# Side chains at the interface of a minibinder and an archaeal CRM domain

The target was a CRM domain-containing protein from unclassified Candidatus Altiarchaeales, possibly a single domain of it. Its site spanned several strands and neighboring loops, with exposed hydrophobic side chains among basic ones.

Target sequence: MNQLKPAVMIGKNGVTETVISEIRLQIAKNRKIKVKILGSAKEGTTCKEIAEEVAGLTRTKLVDVRGNTFVISK

Starting minibinder, 91 residues: MSAQARRLTLDLVRGVVRFMNDDEADDKPAFAALRAIREELGLSPEQTYRRAEQLLRELGFPDPPEDLRAIRQFLGEFQDMVAEEEAAANQ

In silico complex, binder last:
Amino acid sequence: MNQLKPAVMIGKNGVTETVISEIRLQIAKNRKIKVKILGSAKEGTTCKEIAEEVAGLTRTKLVDVRGNTFVISK
Amino acid sequence: MSAQARRLTLDLVRGVVRFMNDDEADDKPAFAALRAIREELGLSPEQTYRRAEQLLRELGFPDPPEDLRAIRQFLGEFQDMVAEEEAAANQ
Repeated sequence: MNQLKPAVMIGKNGVTETVISEIRLQIAKNRKIKVKILGSAKEGTTCKEIAEEVAGLTRTKLVDVRGNTFVISK
Repeated sequence: MSAQARRLTLDLVRGVVRFMNDDEADDKPAFAALRAIREELGLSPEQTYRRAEQLLRELGFPDPPEDLRAIRQFLGEFQDMVAEEEAAANQ
């Protein structure tokens, strides 16, 4: 496996309760997960800002941030 | 399916798969394919999903739940975009 496959995708509604619940489920199954961000989710913000919000809400460590992708771990 | 339908559906599948597997890829090619499918073929979201599922199986991805989940999420996002555009056009 050359690349961690994305577990969750964040769309135009942003960081919703549904997104956070799904991330918590995925982190329970996997120590580290990748999250993809649709362009519509970044209107008025950045991937880094979204990643920091998600990590805070899920109490995970922010491992890596790219333009459209971030990785968090427990 | 027709050659045009196959080409556009391949564009969708490739756009979604690349977005999901390439940390630097953006979602523009996938949404461009969705718009072309709607405008040129007139396919519903369910018809589009079924054609994408067929191509994923043909390309050697039997039961690829992650890619199909991503395609369904793109379809949902696209439906919302179209609904917003149509509401604005009626204003």

All structures and outcomes here were computed rather than measured, so real binding may differ. Each variant was made from, and compared with, the working design, meaning the best one up to that point.

## Helix 2 and the flanking helices

The first variant put lysine in place of binder Asp27, in helix 2, which rested against target Leu38 and hydrogen-bonded to the backbone of Gly39. The predicted effect was strongly unfavorable for binding. No reliable pose emerged, and Asp27 stayed. Lysine cannot accept a backbone hydrogen bond as a carboxylate can, and its charge probably suited this basic site poorly.

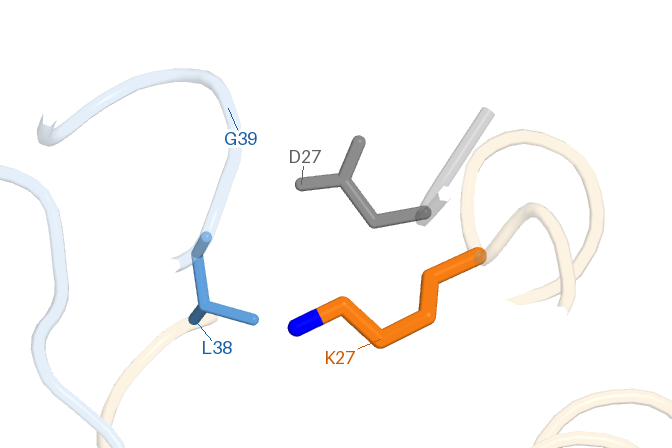
Lysine in place of Asp27 near target Leu38 and Gly39, with the old side chain gray, the new one orange and target residues blue. These views use one predicted model apiece and draw its polar contacts as dashes; some don't hold up in repeat predictions, and the text doesn't count them.

Next came valine in place of Phe19 and glutamine in place of Asp80. In helix 1, Phe19 touched target Met9, Lys36 and Leu38, its backbone bonding to Lys36; in helix 4, Asp80 touched target Lys12. The computed verdict was stabilizing, and both substitutions were kept. Val19 retained only the Lys36 contacts, while Gln80 stayed against Lys12 and added a hydrogen bond to target Asn13. Elsewhere, binder Asp23 gained a backbone-to-backbone bond with target Asn68. The added bonds may have helped, but neither substitution could be credited alone.

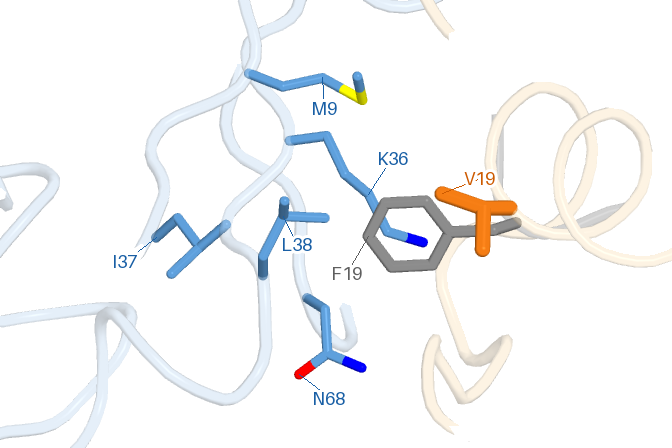
Valine in place of Phe19, with target Met9, Lys36 and Leu38.

## The acidic loop and its surroundings

Leucine went in place of both Met20, which lay against target Pro6, and Glu24, a loop residue that grazed target Arg66, Gly67 and Asn68. This variant was expected to finish far behind the working design and was dropped. It could not be placed confidently on the target. Either branching at position 20 or lost charge at 24 might have been responsible.

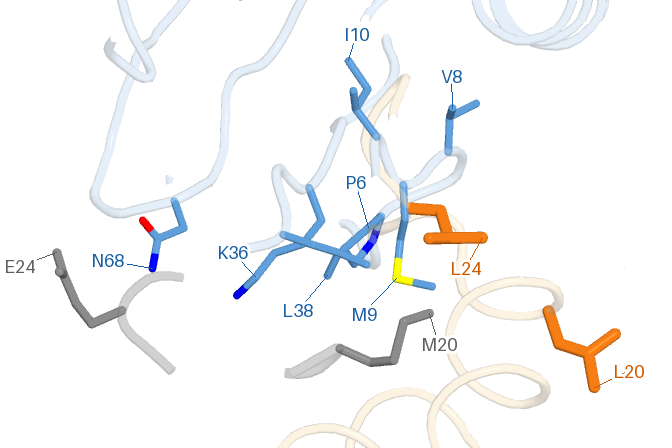
Leucines in place of Met20 and Glu24, overlaid on the earlier pose, with target Pro6, Met9 and Asn68.

Tyrosine was tried in place of Glu66, a helix 4 residue in faint contact with target Pro6. With it in the sequence, predicted affinity was much lower, and Glu66 stayed. The complex had no dependable arrangement, which the loss of so slight a contact did not explain.

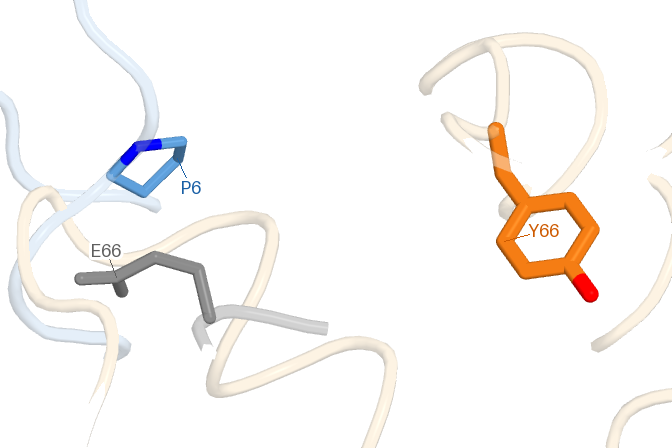
Tyrosine in place of Glu66, overlaid on the earlier pose, with target Pro6.

Another variant had tyrosine in place of Asp23. This loop aspartate formed a salt bridge with target Lys34, touched Arg66 and Thr69, and hydrogen-bonded to Thr69 and, through its backbone, Asn68. The model suggested that the substitution severely hindered recognition, and it was discarded. No convincing pose remained, plausibly because a bulky neutral ring could not replace a compact charge in this polar network.

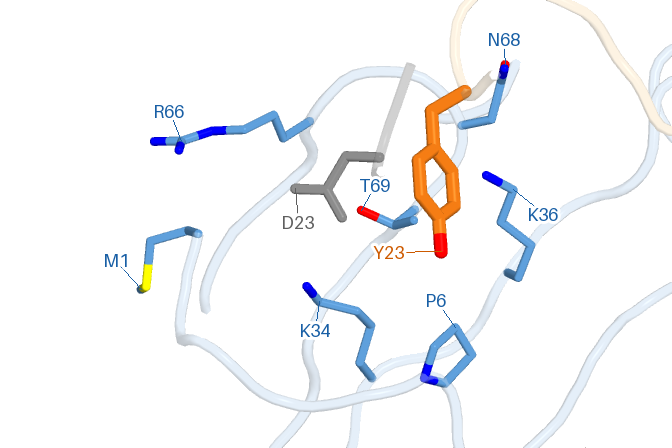
Tyrosine in place of Asp23, overlaid on the earlier pose, with target Lys34, Arg66, Asn68 and Thr69.

Tryptophan then went in place of Asp27, the partner of target Leu38 and Gly39. The computed effect was highly unfavorable, so aspartate remained. The binder's placement became uncertain. Since tryptophan is neutral, the likely problem it shared with lysine was the loss of a small hydrogen-bond acceptor.

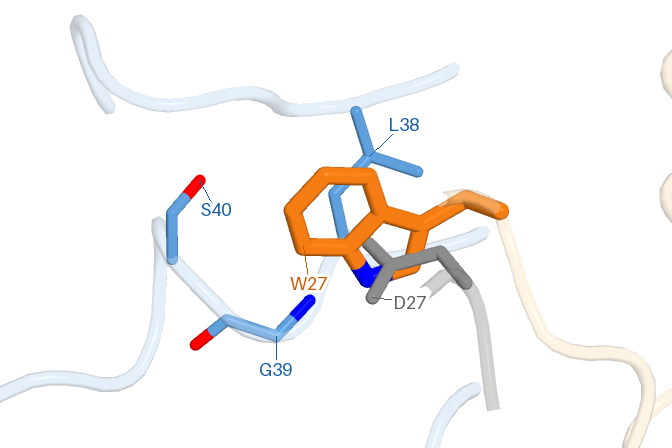
Tryptophan in place of Asp27, with target Leu38, Gly39 and Ser40.

Aspartate in place of Asn21 was paired with arginine in place of Phe74. Asn21, in helix 1, only brushed target Lys5, whereas Phe74, in helix 4, covered target Met9 and Leu38. The predicted verdict was strongly destabilizing, and neither was kept. No trustworthy pose was found. Putting a charge against hydrophobic side chains could have been costly, but this pair did not separate the two effects.

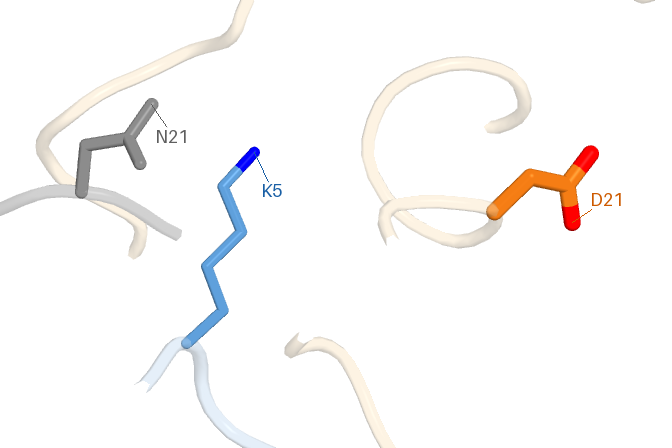
Aspartate in place of Asn21, overlaid on the earlier pose, with target Lys5.

## Helix 4 and the loop after helix 1

Tryptophan was put in place of Gln80, which touched target Lys12 and hydrogen-bonded to Asn13. The variant was predicted to trail the working design, so Gln80 stayed. The ring leaned on Asn13 but made neither original interaction, suggesting that bulk was a poor trade for polar contact at this target loop.

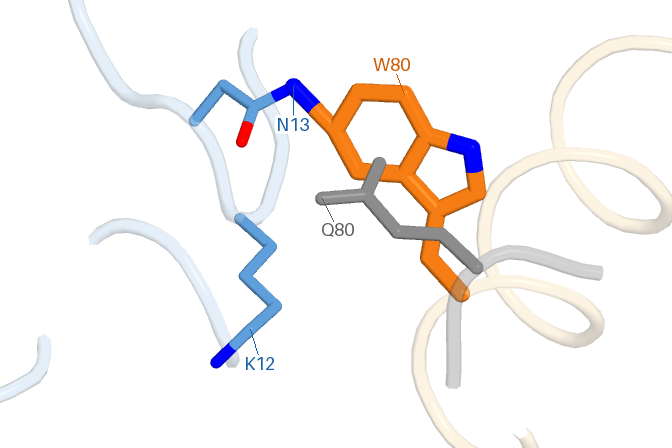
Tryptophan in place of Gln80, with target Lys12 and Asn13.

Next was glutamate in place of Asp22, whose backbone hydrogen-bonded to target Lys36. Once it was in, modelled affinity fell sharply, and it was set aside. There was no well-defined pose. A backbone contact did not explain such sensitivity to one extra methylene, though the shorter aspartate may have supported the binder loop's shape.

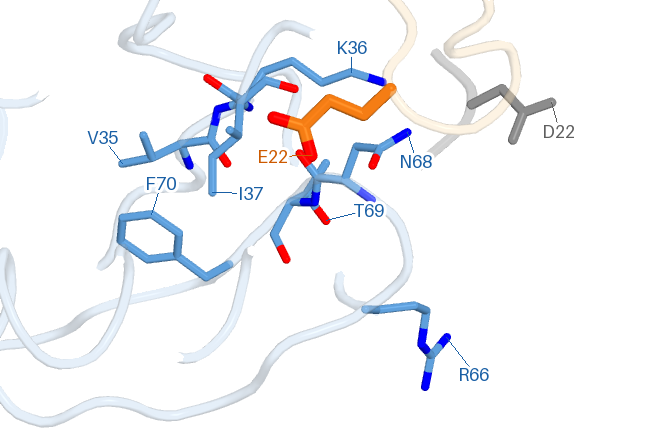
Glutamate in place of Asp22, overlaid on the earlier pose, with target Lys36, Arg66 and Asn68.

Phenylalanine went in place of Gln73, which lay against target Met9 and hydrogen-bonded to its backbone. The model suggested enhanced recognition, and this became the working design. Phe73 gave up the bond but spread across target Met9, Gly11 and Leu38, while binder Phe74 lost its Met9 contact. Broader cover of this nonpolar patch, where glycine leaves room for a ring, probably outweighed those losses.

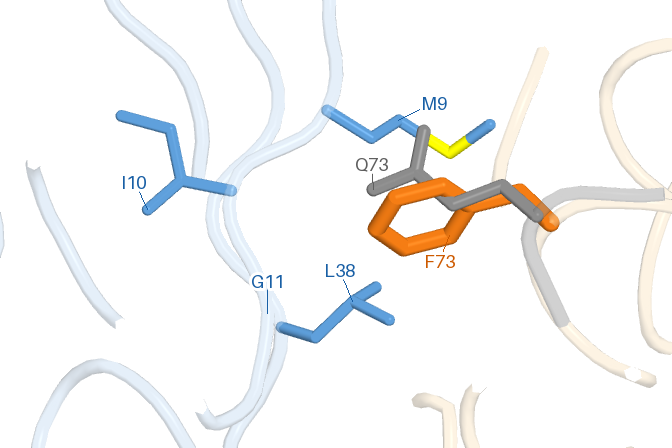
Phenylalanine in place of Gln73, with target Met9, Gly11 and Leu38.

Serine was tried in place of Glu24, still only skimming target Arg66, Gly67 and Asn68. The predicted effect was about neutral, and Glu24 was retained. Ser24 made similarly marginal contacts with target Lys36, Gly67 and Asn68, so neither side chain appeared to contribute much in this setting.

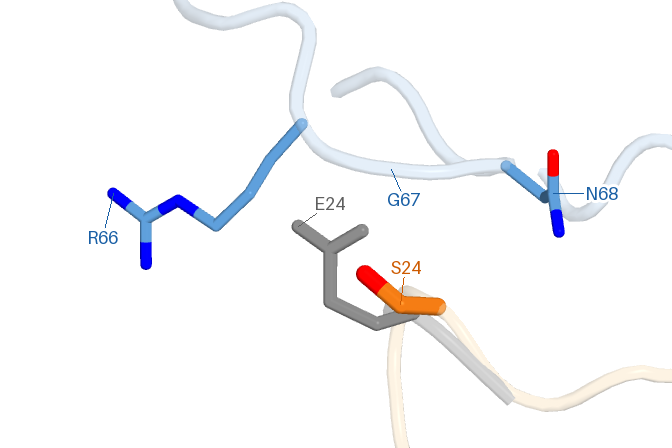
Serine in place of Glu24, with target Arg66, Gly67 and Asn68.

## The target's N-terminal loop and nearby surface

Tyrosine in place of Glu66 came up again, with the glutamate now resting on target Lys5. This time the computed verdict was stabilizing, and it was carried forward. Tyr66 lay against target Lys5 and Pro6 and hydrogen-bonded to the Pro6 backbone, although binder Asp63 and Asp67 lost salt bridges to Lys5. Only Phe73 distinguished this variant from the earlier tyrosine one, so it may have seated helix 4 where the ring could meet the proline.

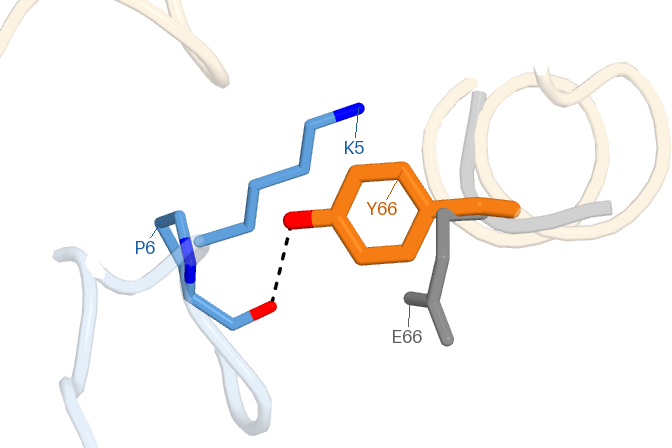
Tyrosine in place of Glu66, with target Lys5 and Pro6.

Aspartate in place of Asn21, which scarcely reached target Lys5, was then tested alone. It was expected to fall far behind the working design and was not kept. Asp21 found no steady partner, binder Tyr66 lost its bond to target Pro6, and binder Phe73 left target Gly11. Another charge beside the acidic loop may have shifted the binder. The earlier paired result therefore could not be pinned on Arg74.

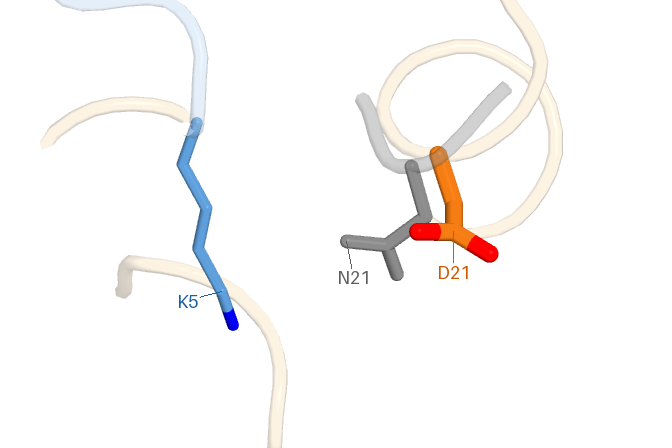
Aspartate in place of Asn21, with target Lys5.

Serine again went in place of Glu24, which by now hydrogen-bonded to the backbone of target Gly67. With serine present, predicted affinity was far lower, so glutamate stayed. Ser24 merely grazed target Asn68 and was presumably too short to make that bond. The same substitution seemed to become costly once the glutamate had an interaction to lose.

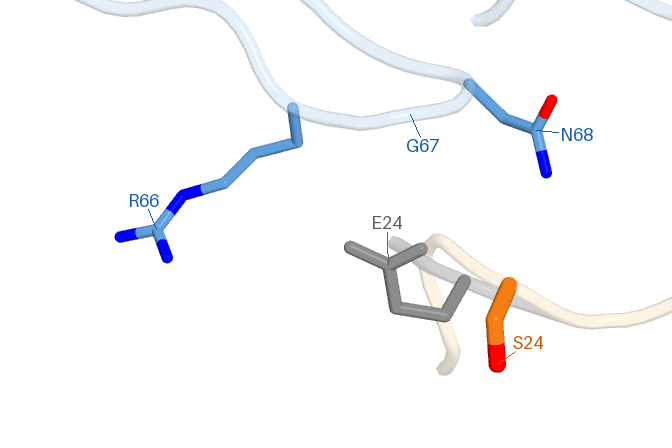
Serine in place of Glu24, beside target Arg66, Gly67 and Asn68.

Glutamate in place of Tyr66 was combined with isoleucine in place of Phe74. The tyrosine had engaged target Lys5 and Pro6, and the phenylalanine target Leu38. The model suggested poorer recognition, and both rings were retained. The replacements hardly reached those partners, and binder Phe31 also lost Leu38. New contacts from binder Met20, Glu24 and Ala25 apparently did not offset the lost packing, though each substitution's share was unclear.

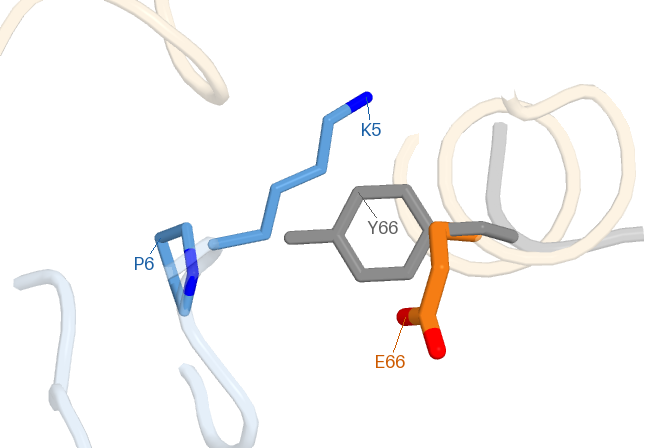
Glutamate in place of Tyr66, with target Lys5 and Pro6.

Leucine was put in place of Asp27, which still touched target Leu38 and bonded to the Gly39 backbone. The predicted effect was strongly unfavorable, and it was rejected. No credible pose resulted. Leucine is close to aspartate in shape, so this pointed to the missing carboxylate as the likely trouble with all three replacements.

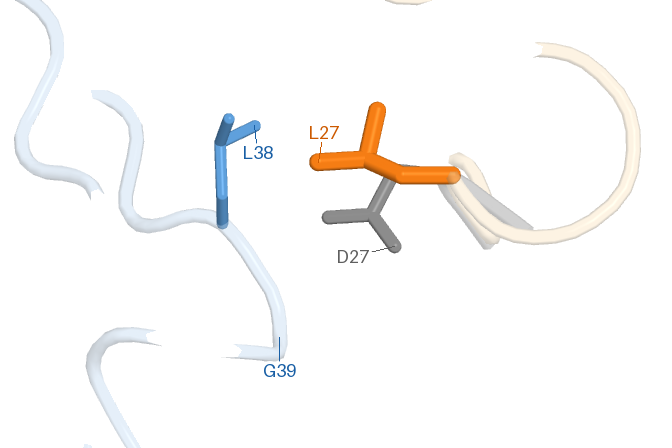
Leucine in place of Asp27, overlaid on the earlier pose, with target Leu38 and Gly39.

## The interface as a whole

The best design carried Val19, Tyr66, Phe73 and Gln80. It was predicted to bind far better than the start, with a confidently modelled interface.

Final sequence: MSAQARRLTLDLVRGVVRVMNDDEADDKPAFAALRAIREELGLSPEQTYRRAEQLLRELGFPDPPYDLRAIRFFLGEFQQMVAEEEAAANQ

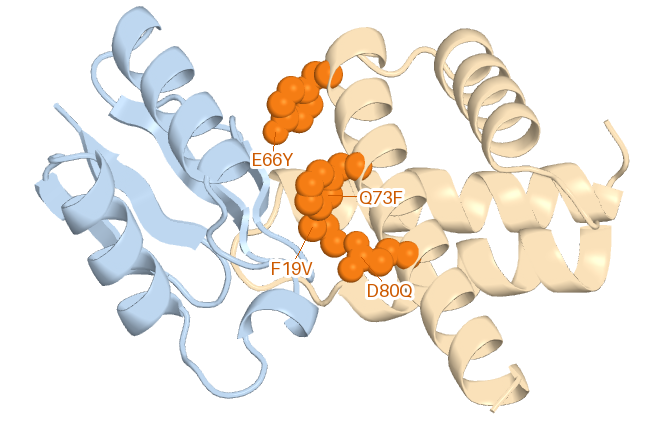
The final complex, with the target pale blue, the binder pale orange and side chains that differ from the start as orange spheres.

The predictions favored short acidic side chains at three binder positions: Asp23 against target Lys34 and Thr69, Asp27 at the Gly39 backbone, and Asp22 in the loop facing Lys36. They favored aromatic rings over the nonpolar surface, with Phe73 spanning target Met9, Gly11 and Leu38 and Phe74 alongside. With Phe73 present, they preferred Tyr66 against target Lys5 and Pro6, and in that setting Glu24 reaching target Gly67. At the target's Lys12 and Asn13 loop, the best design used polar residues: Glu77 and Glu84, which were never varied, and Gln80, which arrived together with Val19.

The predictions disfavored replacing the three aspartates, even with glutamate at 22, adding an acid at 21, putting tryptophan at 80, or placing leucines at 20 and 24 together. At positions 24 and 66, they favored judging a side chain afresh whenever the rest of the interface had changed.